# Mutating a minibinder against an actinomycete MutT

The binder covered a largely hydrophobic surface on DNA mismatch repair protein MutT from Actinomycetota: exposed β-strands rich in valine, bordered by proline-containing loops and a helix. All structures and changes in binding described here came from computation, and none was measured.

Target sequence: MSPSLNLRTAGLKLYSRLPSVVTQRAVRIAMPSFTLGVMPVISRPDGRVLLVRHSYMAGWGFPGGLVNRRERPEVAVARETREEVGLRIELIGEPAVTVDPFKQVIRVIYPAVPASGVDPMAARPASEEIIEVKWFDPKQLPSLAPEAREALATLERARGGYR

Starting minibinder, 89 residues: MTDREAYQQVGEEVLAEYLEIFRRRLREEFPGESDEWIDEAVAAFDEFHAPIIAAYVEVARRVGVSPESLRAQQEGFLDAQILHALGLN

Predicted complex (target, then binder):
Amino acid sequence: MSPSLNLRTAGLKLYSRLPSVVTQRAVRIAMPSFTLGVMPVISRPDGRVLLVRHSYMAGWGFPGGLVNRRERPEVAVARETREEVGLRIELIGEPAVTVDPFKQVIRVIYPAVPASGVDPMAARPASEEIIEVKWFDPKQLPSLAPEAREALATLERARGGYR
Amino acid sequence: MTDREAYQQVGEEVLAEYLEIFRRRLREEFPGESDEWIDEAVAAFDEFHAPIIAAYVEVARRVGVSPESLRAQQEGFLDAQILHALGLN
């Protein structure tokens, strides 16, 4: 018996059994907030992109983390990048935004480059949750974590929506 | 129309597409259920997700993503990404 099958069936039956008024109140009370995260997609002049391996998940992802209280997302993404890989970055162009309605997570995806005067090869694991940092050819990407795949696809659509 | 109205319209369009896909999946997965059962499930789904879609649009506005760009970002959202987010891939 699969947990995912039981959860799907139970969730749909629960929704259908509640009166609309009760469901509306329960949803508003139980789900009043969301998590806001940031991710930089950092490119070198040769087009290679920076990926990391986090100790807590499979696959390669982007640096990033949560936006703190009273912190602006563009400040958060710079802070997380310095903390995780020791790299200063400059944000370029228009960001993309993703939403995961089931996890209640919104992410802002920032295209970025290493800041002027920064050696891109100085990027390294700089927090205990980062076990590996590498630059990859975007045409030969490794296996990506789902959130990284979504972020990259969304940014590509924002960049022109073509392919 | 104002910028806020344009963002609100994008949010309404995204949510409406979510509801349409959800309704279609309910009919596929539960073909014997009544229209009333389907309508109630869709109404519950709507109430559950409307707040985060509104927040998503507001975040986009604040970080400088235009309504036009947000619409472009959404073209893939309704295809593969909505199915992934709903666990129906």

In the starting model, binder helix 2 laid I52, A55, Y56, V59 and V63 across the target's strands and the loop residues F34, P95 and P101. From binder helix 3, Q73 hydrogen-bonded to the backbone of target V97, and F77 rested against target V99. This design was the first lead, and each candidate was made by mutating the lead of the time.

## 1. E29→D/I52→Y

Judged against the current lead, the E29→D/I52→Y candidate had a looser predicted hold and was dropped. Binder I52 had nestled among target F34, V99, P101, Q104 and I106. Tyrosine added hydrogen bonds to target Q104 and the S33 backbone, but gave up F34 and I106 as the binder moved. Those bonds may have been poor compensation for lost hydrophobic packing, although E29→D, away from the interface, was not tested separately.

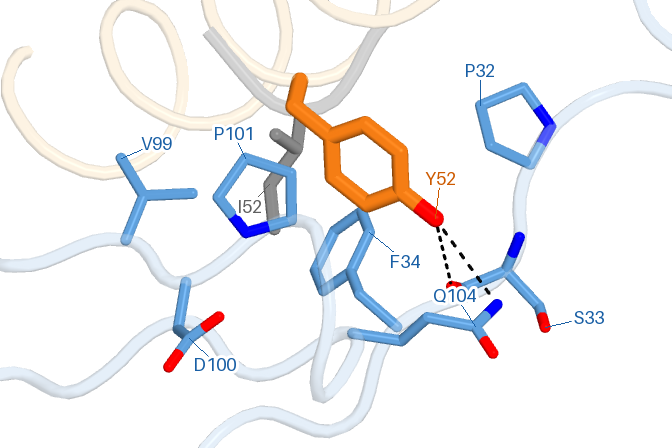
I52→Y near target S33, F34 and Q104, with the old side chain gray, the new one orange and target residues blue. Only one of the repeated predictions is pictured each time, with dashes for its possible hydrogen bonds; the text goes by what most predictions agree on, which may be fewer bonds.

## 2. A44→P/E47→L

The A44→P/E47→L candidate was predicted to engage the target about as strongly as the current lead, which stayed in place. On binder helix 2, E47 had only grazed target R28, and neither new residue made a lasting contact. Proline usually strains a helix, yet the binder repositioned at no evident cost.

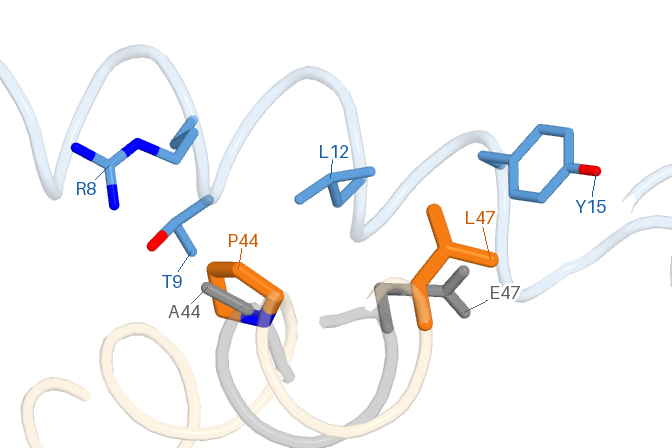
A44→P/E47→L near target R8, L12 and Y15, with the old binder laid onto the new pose.

## 3. A55→L/H84→V

In predicted binding, A55→L/H84→V made the binder far superior to the current lead, and both mutations were carried forward. Binder A55 had reached only target F34, whereas leucine also reached M31 and I106. Binder V84 merely brushed target R17. In the adjusted pose, binder F48 met target P101, and binder Y56 hydrogen-bonded to the backbone of target V97. Better filling of a hydrophobic patch by leucine was a plausible reason, but neither mutation was tried alone.

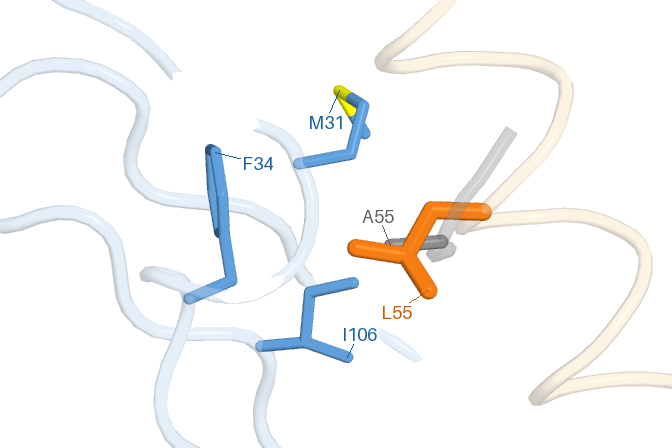
A55→L beside target M31, F34 and I106.

## 4. H49→Q/A72→V

With H49→Q/A72→V, predicted affinity fell sharply versus the current lead, and the pair was discarded. Binder position 49 had no consistent partner on the target before or after, while position 72 lay against target R157 as either residue. The binder nevertheless moved, taking its F48 and I52 off target P101 and its L55 off target M31. Contacts at the mutated sites did not explain the drop.

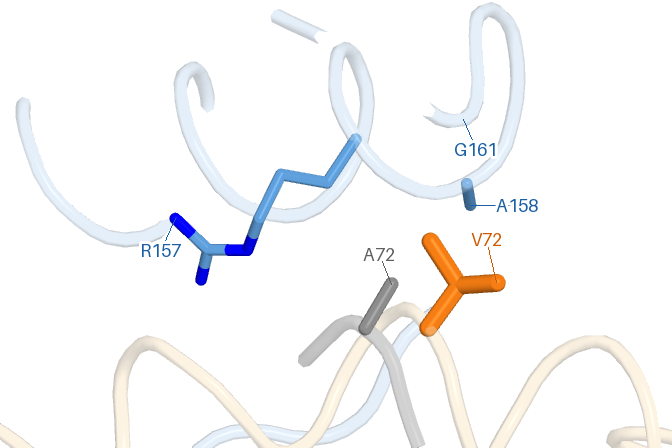
A72→V beside target R157, A158 and G161.

## 5. W37→M/F48→W

For W37→M/F48→W, the computed call was greatly weakened binding relative to the current lead, which was retained. On binder helix 2, position 37 exchanged target L7 for R17, and position 48 left target P101 for V27. Binder F77 also lost target P101. Aromatic rings stack well against proline, and the larger tryptophan perhaps could not sit as phenylalanine had, though removing W37 could also have mattered.

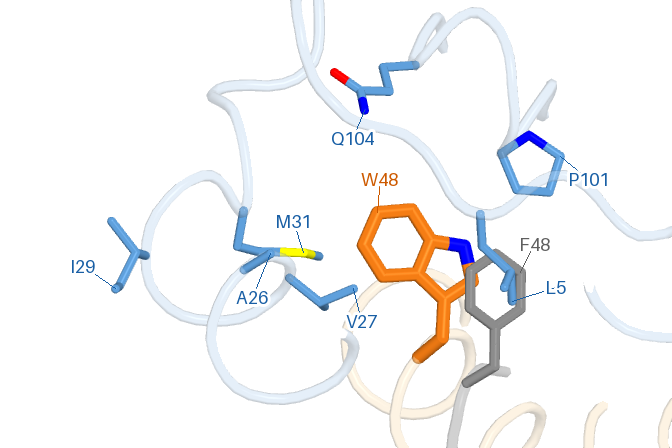
F48→W among target V27, M31, P101 and Q104.

## 6. E68→A/A72→V

The modelled hold of E68→A/A72→V was neither firmer nor looser than the current lead's, and it was not adopted. Binder position 68 stayed off the interface. Where binder A72 had leaned on target R157, valine only skimmed R157 and A158. Its tolerance here suggested that H49→Q, alone or in combination, lay behind the loss in candidate 4.

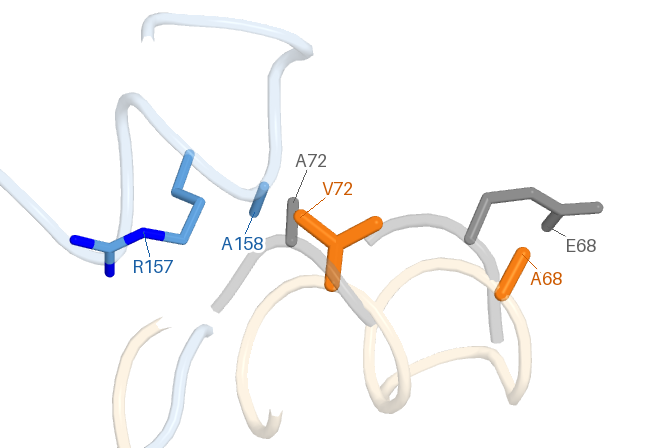
E68→A/A72→V with target R157 and A158.

## 7. P67→R/E68→A

The P67→R/E68→A candidate engaged the target about as strongly as the current lead in the prediction, so the lead stood. Both positions lay at the start of binder helix 3 and had no persistent contact with the target in either form. That probably explained why a more positive local charge made so little difference.

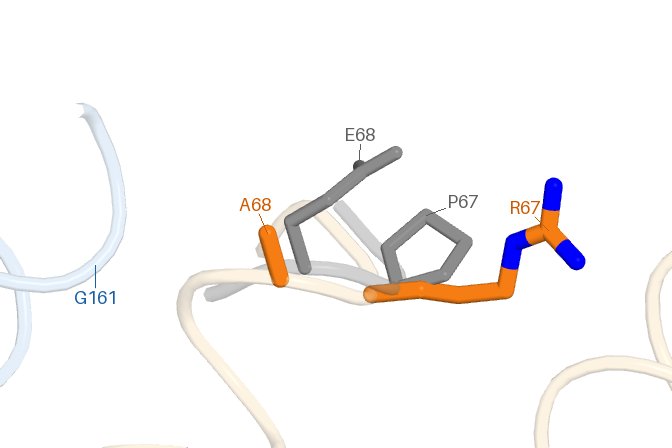
P67→R/E68→A with target G161.

## 8. V63→A/F77→W

V63→A/F77→W left the binder far inferior to the current lead in expected binding and was set aside. Binder V63 had fitted against target P95 and V108, which the shorter alanine scarcely reached. Binder W77 kept target V99 and gained a hydrogen bond to E150, but lost P101 as the complex rearranged. A gap at one site, excess bulk at the other, or both could have been responsible.

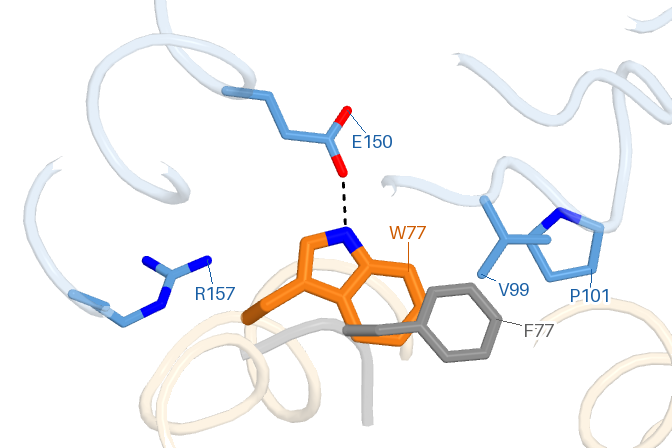
F77→W with target V99, P101, E150 and R157.

## 9. A44→M/F77→Y

With A44→M/F77→Y, predicted affinity remained near that of the current lead, and neither mutation was kept. Binder M44 lay against target Y15 as alanine had, and binder Y77 preserved the contacts with target V99 and P101 despite a change in pose. Tyrosine retains phenylalanine's six-membered ring, which apparently suited this surface with or without a hydroxyl.

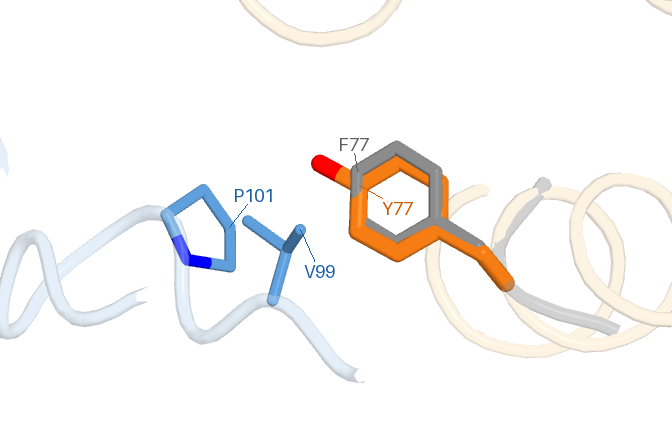
F77→Y beside target V99 and P101.

## 10. F30→M/F48→L

The computed call on F30→M/F48→L was much weaker binding than the current lead's, and it went no further. Binder position 30, in a loop, made no regular contact either way. Binder L48 lost the phenylalanine's contact with target P101 and only brushed R25, while binder V59 and F77 came away from target V97 and P101, respectively. As in candidate 5, the result hinted that F48 helped seat the wider interface.

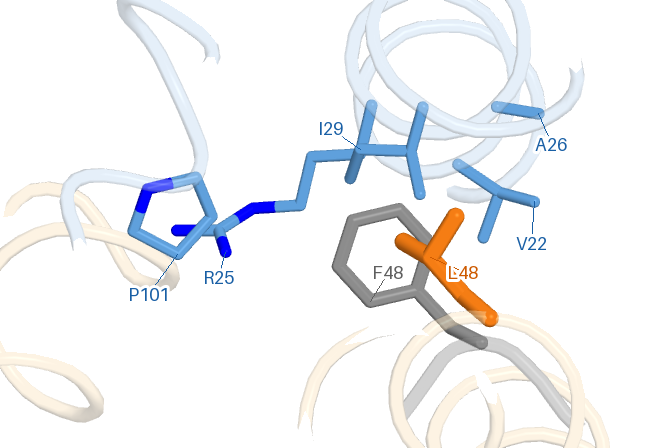
F48→L among target V22, R25, I29 and P101.

## 11. Y56→L/V65→E

Against the current lead, Y56→L/V65→E had a far looser predicted hold and was rejected. Binder Y56 had covered target V97 and V99 while hydrogen-bonding to the V97 backbone; leucine kept only the nonpolar contact with V97. In the binder's loop, E65 retained target P95, added A96 and made its own hydrogen bond to the V97 backbone. Losing the tyrosine's dual role and bringing a charge onto a hydrophobic surface were both plausible costs.

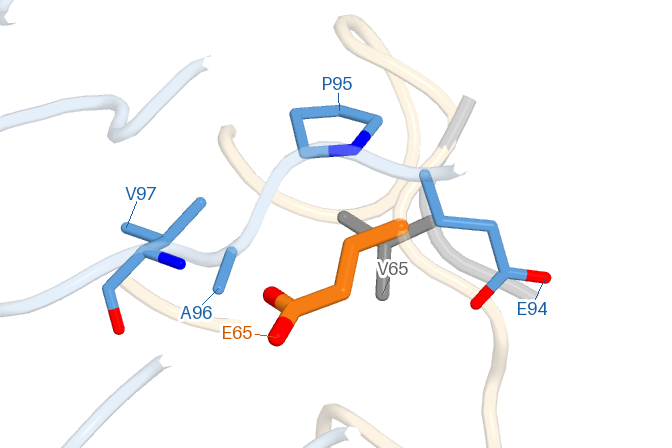
V65→E alongside target E94, P95, A96 and V97.

## 12. E36→H/Q73→E

The E36→H/Q73→E candidate was modelled as engaging the target less strongly than the current lead and was not kept. Binder position 36 remained clear of the target. Like the glutamine before it, binder E73 touched target A96 and T154 and bonded to the V97 backbone, but it lost A158. Glutamate is costlier to bury and lacks glutamine's hydrogen-bond donor, which may have hurt, although the mutations were not separated.

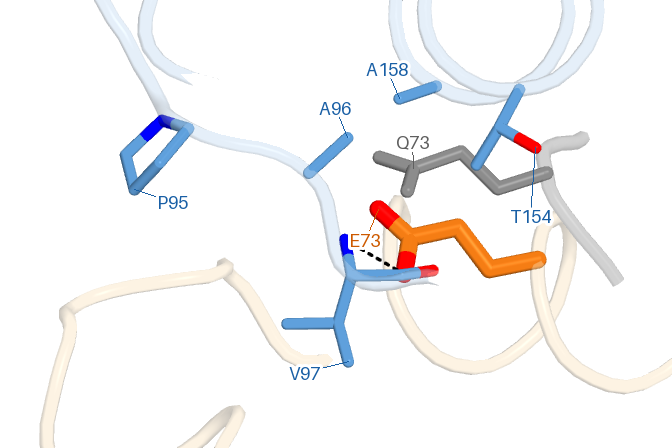
Q73→E among target A96, V97, T154 and A158.

## 13. A44→G/F48→L

In computed binding, A44→G/F48→L made the binder far inferior to the current lead, which was unchanged. Binder A44 had rested on target Y15, whereas glycine hardly reached it. Binder L48 again left target P101, this time grazing V27. Glycine could have loosened helix 2, but the large losses with different partner mutations pointed to replacement of F48 as the likely common cause.

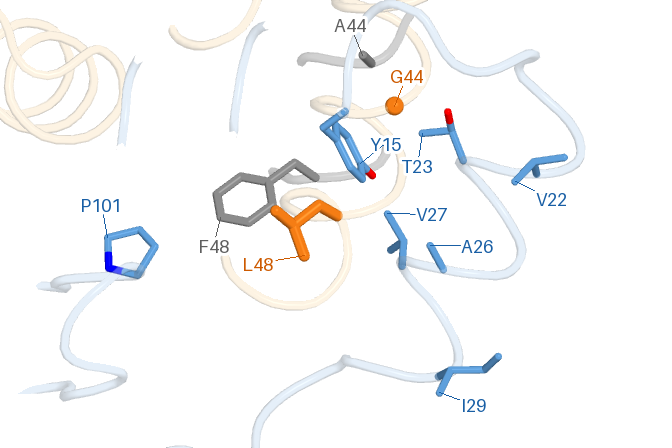
A44→G/F48→L with target Y15, T23, V27 and P101.

## 14. Y7→H/Q74→I

With Y7→H/Q74→I, predicted affinity improved over the current lead, and this candidate took its place. Neither position 7 on binder helix 1 nor position 74 on helix 3 held a stable contact with the target before or after, so direct contacts did not explain the gain. The binder did settle differently, possibly through altered packing among its own helices.

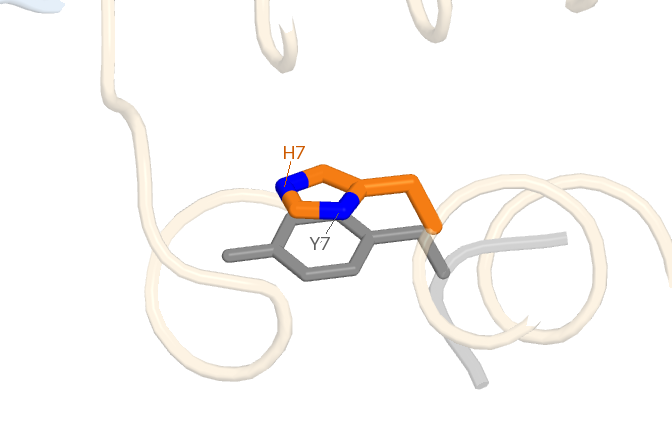
Y7→H, with no target residue close enough to be drawn.

## 15. E40→Y/G76→P

For E40→Y/G76→P, the predicted call was weakened binding relative to the current lead, and the pair was dropped. Binder position 40 found no lasting partner as either residue. Binder P76 pressed on target R157, which glycine had only skimmed, and binder E47 gained a salt bridge to target R25. However, binder A72 lost target R157 and binder I52 lost target P101. Proline may have distorted helix 3 between Q73 and F77, though its effect was not isolated.

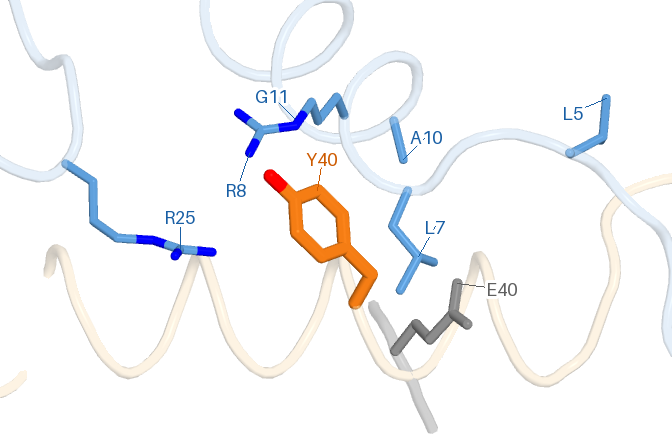
E40→Y near target L7, R8 and R25.

## The resulting design

The best design was candidate 14, carrying Y7→H/A55→L/Q74→I/H84→V. It was predicted to bind far better than the starting design, and its interface was modelled with confidence.

Final sequence: MTDREAHQQVGEEVLAEYLEIFRRRLREEFPGESDEWIDEAVAAFDEFHAPIIALYVEVARRVGVSPESLRAQIEGFLDAQILVALGLN

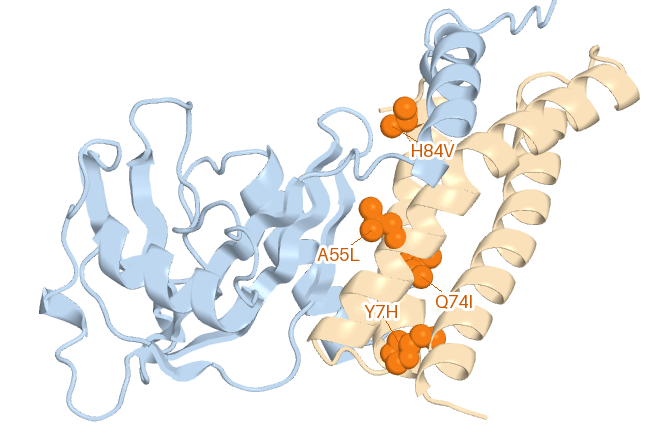
The whole final complex, with the target pale blue, the binder pale orange and side chains that differ from the start as orange spheres.

## What this target wants from a binder

The predictions favored a close-fitting hydrophobic face on binder helix 2: phenylalanine at 48 against target V21 and P101, isoleucine at 52 against F34 and P101, leucine at 55 against F34 and I106, and valines at 59 and 63 over the strands. Binder position 77 accepted phenylalanine or tyrosine over target V99 and P101. Within this nonpolar surface, the favored polar residues were neutral, with binder Y56 and Q73 each combining packing with a hydrogen bond to the backbone of target V97.

Because mutations came in pairs, the cautions remained inferences. The predictions argued most consistently against replacing binder F48 with leucine or tryptophan. They also disfavored candidates with extra bulk at 52 or tryptophan at 77, smaller side chains at 56 or 63, glutamate at 65 or 73, glutamine at 49, or proline at 76. New hydrogen bonds or salt bridges did not rescue predicted binding in candidates that gave up hydrophobic packing.